Designing a minibinder for a Zeaxanthinibacter response regulator receiver domain

A phenylalanine at the start of a helix marks this site on a response regulator receiver domain-containing protein from Zeaxanthinibacter. A loop leads into it, and an acidic helix lies alongside. All structures and outcomes here come from prediction, and none from the laboratory.

Target: MVRQPLFIGLTDDDPDDREIFEDALAQIRPQSELITFKHGGELLDYLEEPPEVLPDILFLDLNMPAISGKQCLEDIRSRQEFDKMIIAIYSTSTAQDHISETFKLGANLYINKPNSFHQLIEILKKILVTDWQQHAEQVNRQNFVFKV

Starting binder: QSMAGLGPAERKKYIGKRRRALMKIDRDASQLGLKIQAGEDPRPLYIEGQRIYQALEDFLKKWEVTPAQYQRAQDLMELALIFLAILEELIAAQ

The predicted pose of the binder on its target:
């Protein structure tokens, strides 16, 4: 089953993490659409001037200065026009409080940032073939934390 | 460089930088493999393979690594040596 193509968003304040993510996606699917945001304010400004097409899936780092990923998630999920946008938390944190809070706030999945480029490639390969409409209808605590 | 004497905020920054440092070398090795497979000119690729191997040695000297990071760095060093051997054969065939 092949989904073609996905429009992917990434919000992460670390330029190395943005570069690595972009390179991994380009390696798997060089024509995939990716939009990146350097911080939560940039993400929210983009969504406020509503784009004609939303990202299919938004990767959202939790630990960002000024406007945190949790604050972004709360804001986005308070707005009905974004209900169908898939939000994947993308964080180095394994804290259960962070996982539980983001689940309750309406994130669709929780992804621990991988420790190797190979692992990032495997995550993105699985993301690219997943039926996100079906996934969103079936999210629960058992399948919230993403596993390759 | 050791994490000894680092406060909690400094330890988080250290861990993040360490993770990203290894991920960048890991990416470079992956890209080198693809370029070899694509048949790009082996001479600059050989230089890149040498750089990657050195970067992995430098990484293991600079950072206090986890067992998983150590294993990954060792695996990448082994891969880099395999690439260098392939590239030596390709260069010799020219």
């Amino acid at each position: 089953m092949v989904r073609q193509p996905l429009f992917i968003g990434l919000t992460d304040d670390d330029p190395d993490d943005r570069e690595i993510f972009e390179d991994a996606l380009a390696q798997i699917r060089p024509q995939s659409e990716l939009i990146t945001f350097k911080h939560g304010g940039e993400l929210l400004d983009y969504l406020e001037e509503p784009p004609e097409v939303l990202p299919d899936i938004l990767f959202l780092d939790l630990n960002m200065p000024a406007i945190s990923g949790k604050q972004c998630l709360e804001d986005i999920r308070s707005r009905q026009e974004f209900d169908k946008m898939i939000i994947a938390i993308y964080s180095t944190s394994t804290a259960q409080d962070h996982i539980s809070e983001t689940f309750k706030l309406g994130a669709n999945l929780y992804i621990n940032k991988p420790n190797s480029f190979h692992q990032l490639i495997e995550i993105l390969k699985k993301i690219l073939v997943t039926d996100w409409q079906q996934h969103a209808e079936q999210v629960n605590r058992q399948n919230f934390v993403f596993k390759v | 460089q050791s994490m000894a004497g680092l406060g909690p905020a400094e330890r988080k920054k250290y861990i993040g930088k360490r993770r990203r440092a290894l991920m960048k070398i890991d990416r470079d090795a992956s890209q080198l493999g693809l370029k070899i497979q694509a048949g790009e000119d082996p001479r600059p690729l050989y230089i890149e393979g040498q750089r990657i191997y050195q970067a992995l040695e430098d990484f293991l000297k600079k950072w206090e690594v986890t067992p998983a990071q150590y294993q990954r760095a060792q695996d990448l060093m082994e891969l880099a040596l395999i690439f260098l051997a392939i590239l030596e054969e390709l260069i010799a065939a020219q």

The 94-residue binder meets the target with its first helix. Each step mutates the incumbent, the best design so far, and is compared with it.

Step 1 is Arg19His + Arg20Tyr + Asp26Gln + Leu34Val. Both arginines form salt bridges with target Asp17, and Arg20 also with Asp14. Binder Asp26 rests on target Ser116 and Phe117, and Leu34 on target Gln27. The variant scores far below the start and has no reliable placement. Lost charge pairing is a plausible cause, though no mutation is isolated.

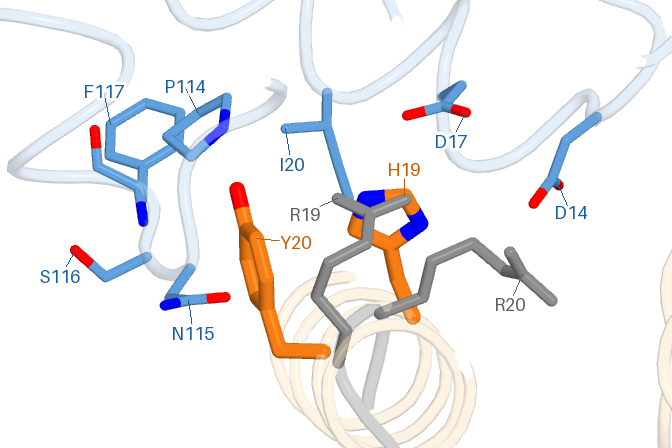
Arg20Tyr and Arg19His near target Asp14 and Asp17, with old side chains gray, new ones orange and target residues blue. The close-ups each come from a single predicted structure, whose polar contacts are dashed; the description keeps to bonds found in a majority of the models.

Step 2, Asp26Glu, lengthens the acid lying against target Ser116 and Phe117. It is predicted to stabilize the complex and is kept. Glu26 retains that packing and hydrogen-bonds to the backbone of target Phe117 and His118. The extra methylene probably brings the carboxylate to the free amide groups at the helix's start. Binder Arg19 and Arg72 also gain hydrogen bonds, to the backbone of target Pro114 and Asn115 respectively.

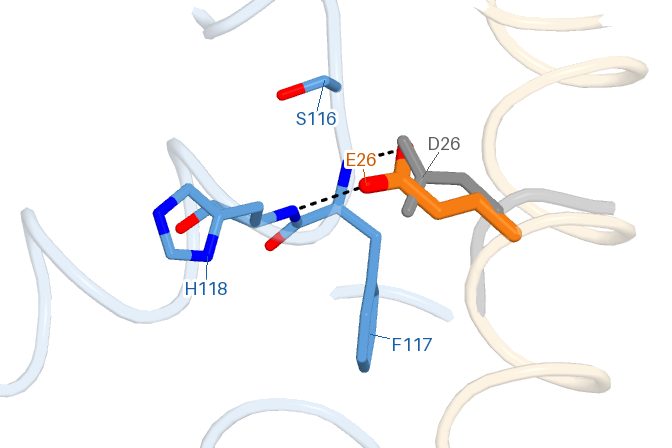
Asp26Glu beside target Ser116, Phe117 and His118.

Step 3, Arg19Phe + Arg20Tyr + Glu26Ile + Arg72Ser, replaces the arginines at target Asp17 and the side chains bonded to the target's backbone at Asn115, Phe117 and His118. It comes out far behind in the prediction, with no dependable pose. Rings and a branched hydrocarbon presumably cannot stand in for the charged groups.

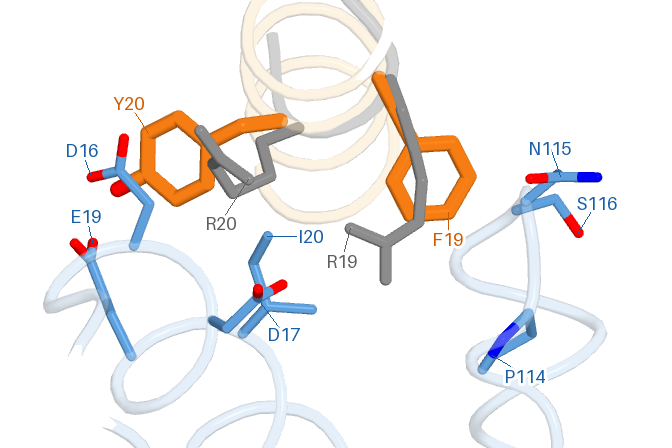
Arg20Tyr and Arg19Phe, overlaid on the earlier pose, near target Asp16, Asp17 and Pro114.

Step 4 tries Arg72Gln alone, in the binder's third helix, where arginine bonds to target Asn115 and leans on Ser116. The variant scores above the incumbent and replaces it. Gln72 only grazes those residues, so the contacts do not explain the gain, but the hydrogen bond appears dispensable.

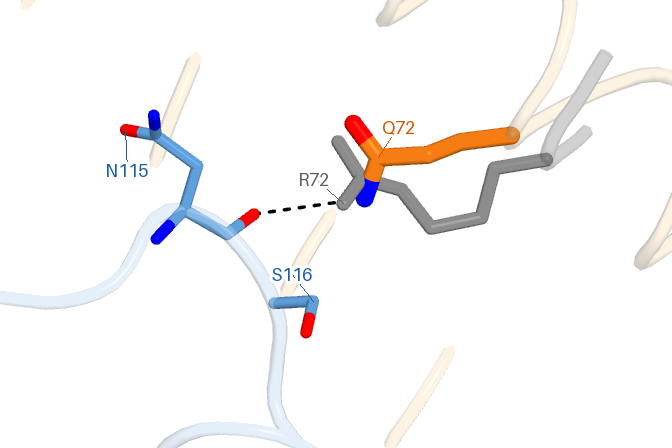
Arg72Gln beside target Asn115 and Ser116.

Step 5, Arg43Glu, reverses a charge in the binder's second helix that has no lasting contact with the target. The prediction is about level, and the incumbent stays. Glu43 makes no lasting contact either, which probably explains the indifference.

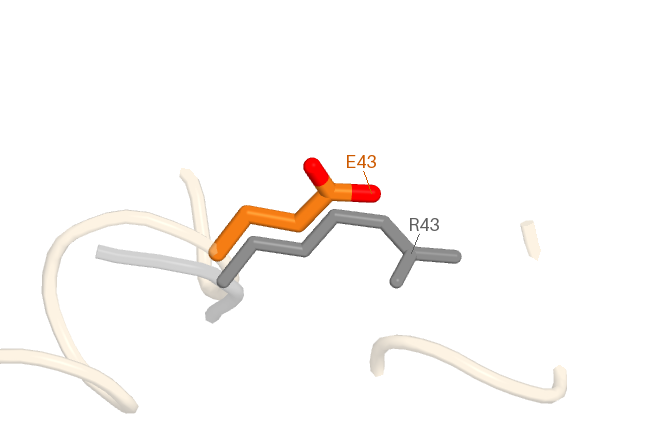
Arg43Glu, with no target residue close enough to draw.

Step 6, Met23Ala, trims a side chain nestled against target Ile20, Pro114, Asn115 and Ser116. This is predicted to destabilize the complex greatly. Ala23 just brushes target Ile20 and Phe117, and binder Arg19 loses its bond to target Pro114. Methionine likely fills the space between the target's helix and loop, steadying its neighbor as well.

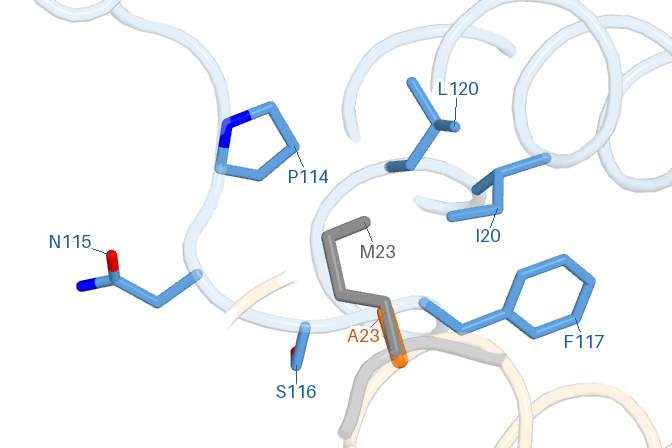
Met23Ala among target Ile20, Pro114, Asn115, Ser116 and Phe117.

Step 7 is Arg20Lys + Glu26Asp + Leu34Ala + Gln72Val. Arg20 spans target Asp14, Asp16, Asp17 and Ile20, Glu26 caps the target's Phe117 helix, Leu34 touches target Gln27, and Gln72 skims the loop. The result falls far below the incumbent. Lys20 pairs with target Asp14 and Asp16 but gives up Asp17 and Ile20. Asp26 keeps the backbone bonds, so length is not essential for them, but leaves target Ser116. Ala34 and Val72 lose touch, and binder Arg19 lets go of target Pro114 and Asn115. These losses may add up, despite the preserved charges.

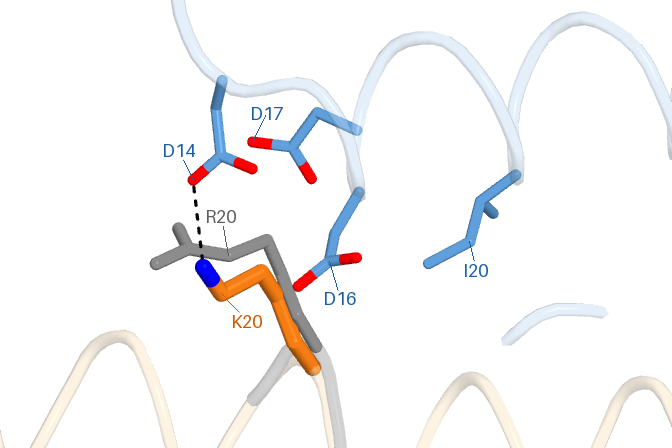
Arg20Lys near target Asp14, Asp16, Asp17 and Ile20.

Step 8 is Arg27Met + Leu34Arg + Arg51Glu + Lys61Glu. Binder Arg27 bridges target Glu19 and Asp23 while lying on Phe117, Leu34 meets target Gln27, and the other two have no steady partner. The variant comes out behind in the prediction. Met27 packs against target Glu19, Ile20, Asp23 and Phe117, Arg34 still meets target Gln27, and the glutamates stay clear. Binder Lys24 gains a salt bridge to target Glu19, and Gln31 a hydrogen bond to target Asp23. These may not repay the loss of Arg27's bridges, although the other mutations could contribute.

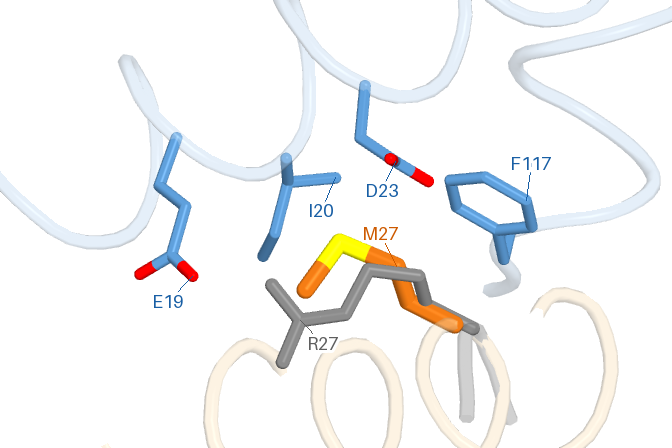
Arg27Met beside target Glu19, Ile20, Asp23 and Phe117.

Step 9, Ala9Glu + Gln37Glu + Pro44Val + Gln69Glu, alters positions in three binder helices, none in steady contact with the target. It scores above the incumbent, and all four mutations carry forward. The new residues also stay off the target, so contacts offer no explanation. An effect on the binder's own fold is possible, but no one mutation can be credited.

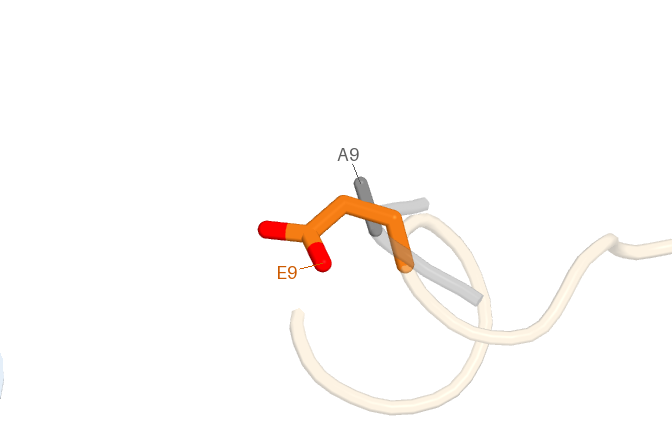
Ala9Glu, with no target residue within drawing range.

Step 10, Arg18Lys, changes a first-helix residue that has no regular target partner. The prediction hardly moves, and the mutation is dropped. Lys18 keeps the charge and likewise finds no partner.

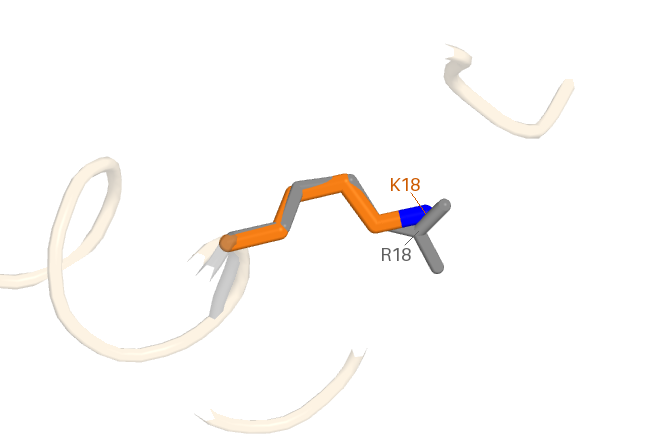
Arg18Lys, with no target residue near enough to show.

Step 11, Arg19Tyr + Arg20Val + Glu26Gln + Arg27Gly, replaces the arginines paired with target Asp14, Asp17, Glu19 and Asp23, along with the capping glutamate. The variant lands far behind in the prediction, and its position on the target is uncertain. Neutralizing so much of the binding face probably removes what orients it.

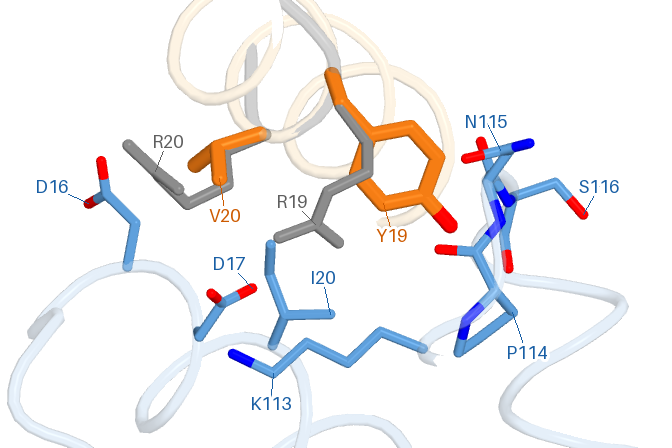
Arg19Tyr and Arg20Val, overlaid on the earlier pose, near target Asp16, Asp17 and Lys113.

Step 12 is Lys24Leu + Glu26Gly + Arg27Trp + Ser30Gly. Lys24 pairs with target Asp16, while the others surround target Phe117, with Ser30 also hydrogen-bonded to target Gln27. The set is predicted to destabilize the complex severely, and no trustworthy pose emerges. Besides the lost polar contacts, the glycines may loosen the binder's helix.

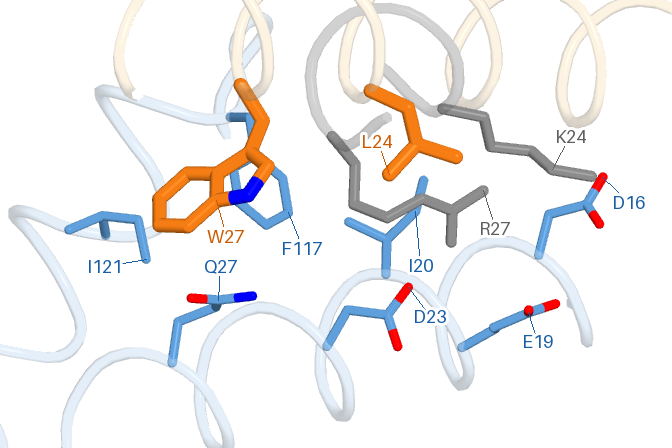
Arg27Trp and Lys24Leu near target Asp16, Glu19, Asp23 and Phe117.

Step 13, Arg20Met + Met23Thr + Glu26Leu + Ser30Pro, changes a stripe of residues running from target Asp14 past Ile20 and Phe117 to Gln27. It scores far below the incumbent, without a credible placement. Threonine is probably too short to replace methionine, the new residues at 20 and 26 lack charge, and proline tends to break helices.

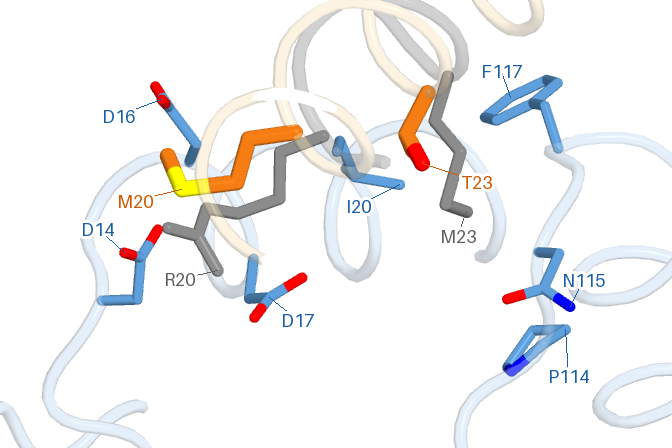
Arg20Met and Met23Thr, overlaid on the earlier pose, near target Asp14, Asp17 and Ile20.

Step 14, Glu26Arg + Arg27His + Ser30Asn + Gln31Arg, reworks the residues around target Phe117, plus Gln31, which lightly touches target Asp23 and Gln27. The prediction puts it far behind and leaves the pose unresolved. Arginine should suit the target's backbone amides poorly, and histidine is a short, mostly neutral partner for its acids.

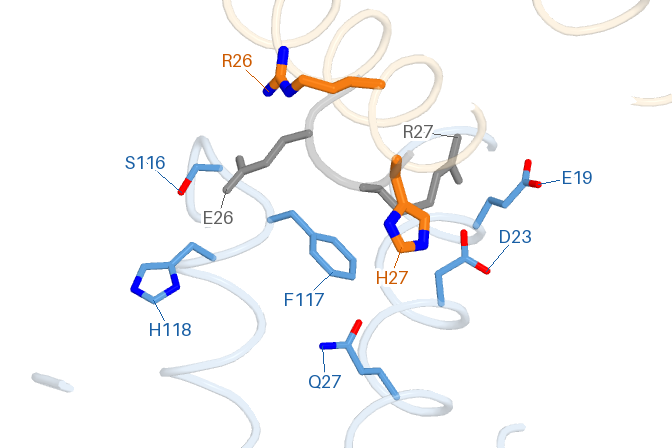
Arg27His and Glu26Arg near target Glu19, Asp23, Phe117 and His118.

Step 15 is Met23Phe + Glu26Lys + Gln31Asp + Leu34Met. Met23 and Glu26 lie along the target's loop and the helix after it, while Gln31 and Leu34 sit by target Gln27. This combination scores far below the incumbent, with no convincing pose. A rigid ring may not fit where methionine does, and lysine cannot accept the backbone hydrogen bonds.

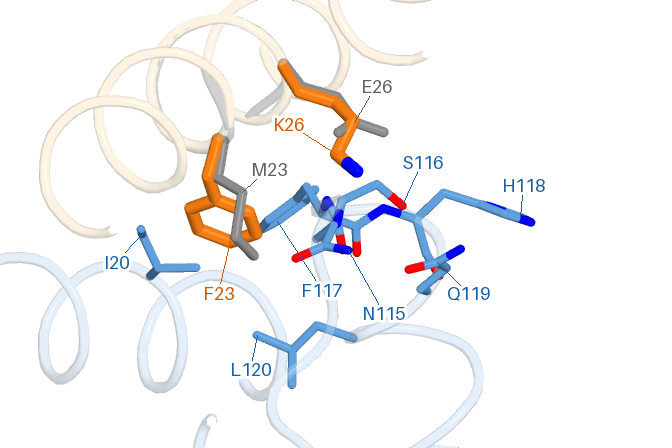
Met23Phe and Glu26Lys, overlaid on the earlier pose, near target Ile20, Ser116 and Phe117.

Step 16, Gln31Ser, shortens the side chain that skims target Asp23 and Gln27. It scores about even with the incumbent, which stays. Ser31 only grazes target Gln27, suggesting that this edge position contributes little.

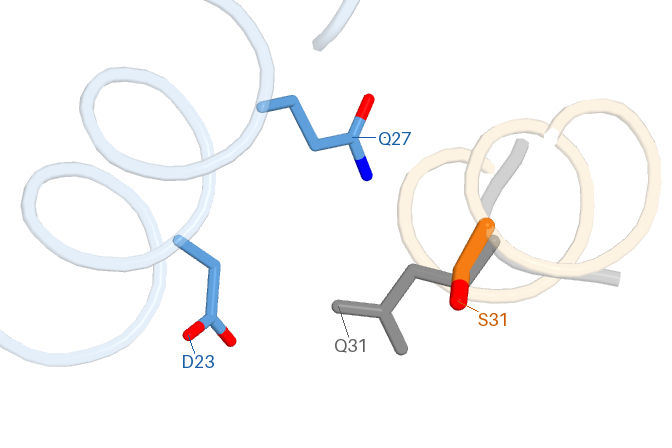
Gln31Ser beside target Asp23 and Gln27.

The best design is that of step 9, carrying Ala9Glu + Asp26Glu + Gln37Glu + Pro44Val + Gln69Glu + Arg72Gln. It scores far above the start, and its interface is predicted with confidence.

Final binder: QSMAGLGPEERKKYIGKRRRALMKIERDASQLGLKIEAGEDPRVLYIEGQRIYQALEDFLKKWEVTPAEYQQAQDLMELALIFLAILEELIAAQ

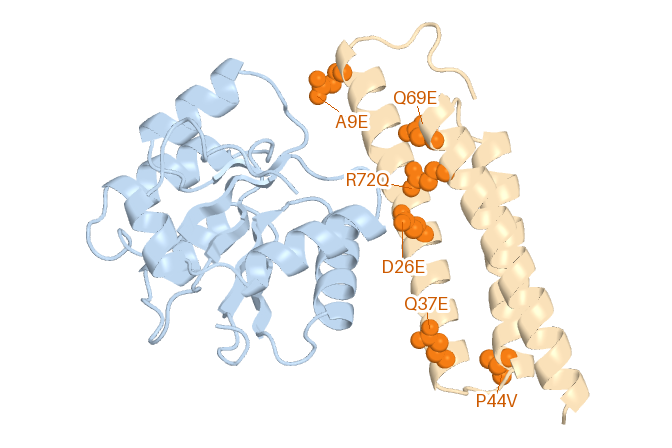
The final complex, with the target pale blue, the binder pale orange and side chains that differ from the start as orange spheres.

The predictions favor a helix with a long, flexible, nonpolar side chain at binder position 23, against target Ile20 and the Pro114 to Ser116 loop, and glutamate at 26, capping the target's backbone at Phe117 and His118. Single mutations support both choices, and also glutamine over arginine at 72. The target's acids appear to want binder Arg19, Arg20, Lys24 and Arg27, with Ser30 and Leu34 meeting target Gln27, though these were only changed in groups. Binder positions 18, 31 and 43 tolerate the substitutions tried. The predictions argue against shrinking Met23 and, less directly, against neutralizing the basic face, putting a positive charge at 26, or placing glycine or proline in the contact helix.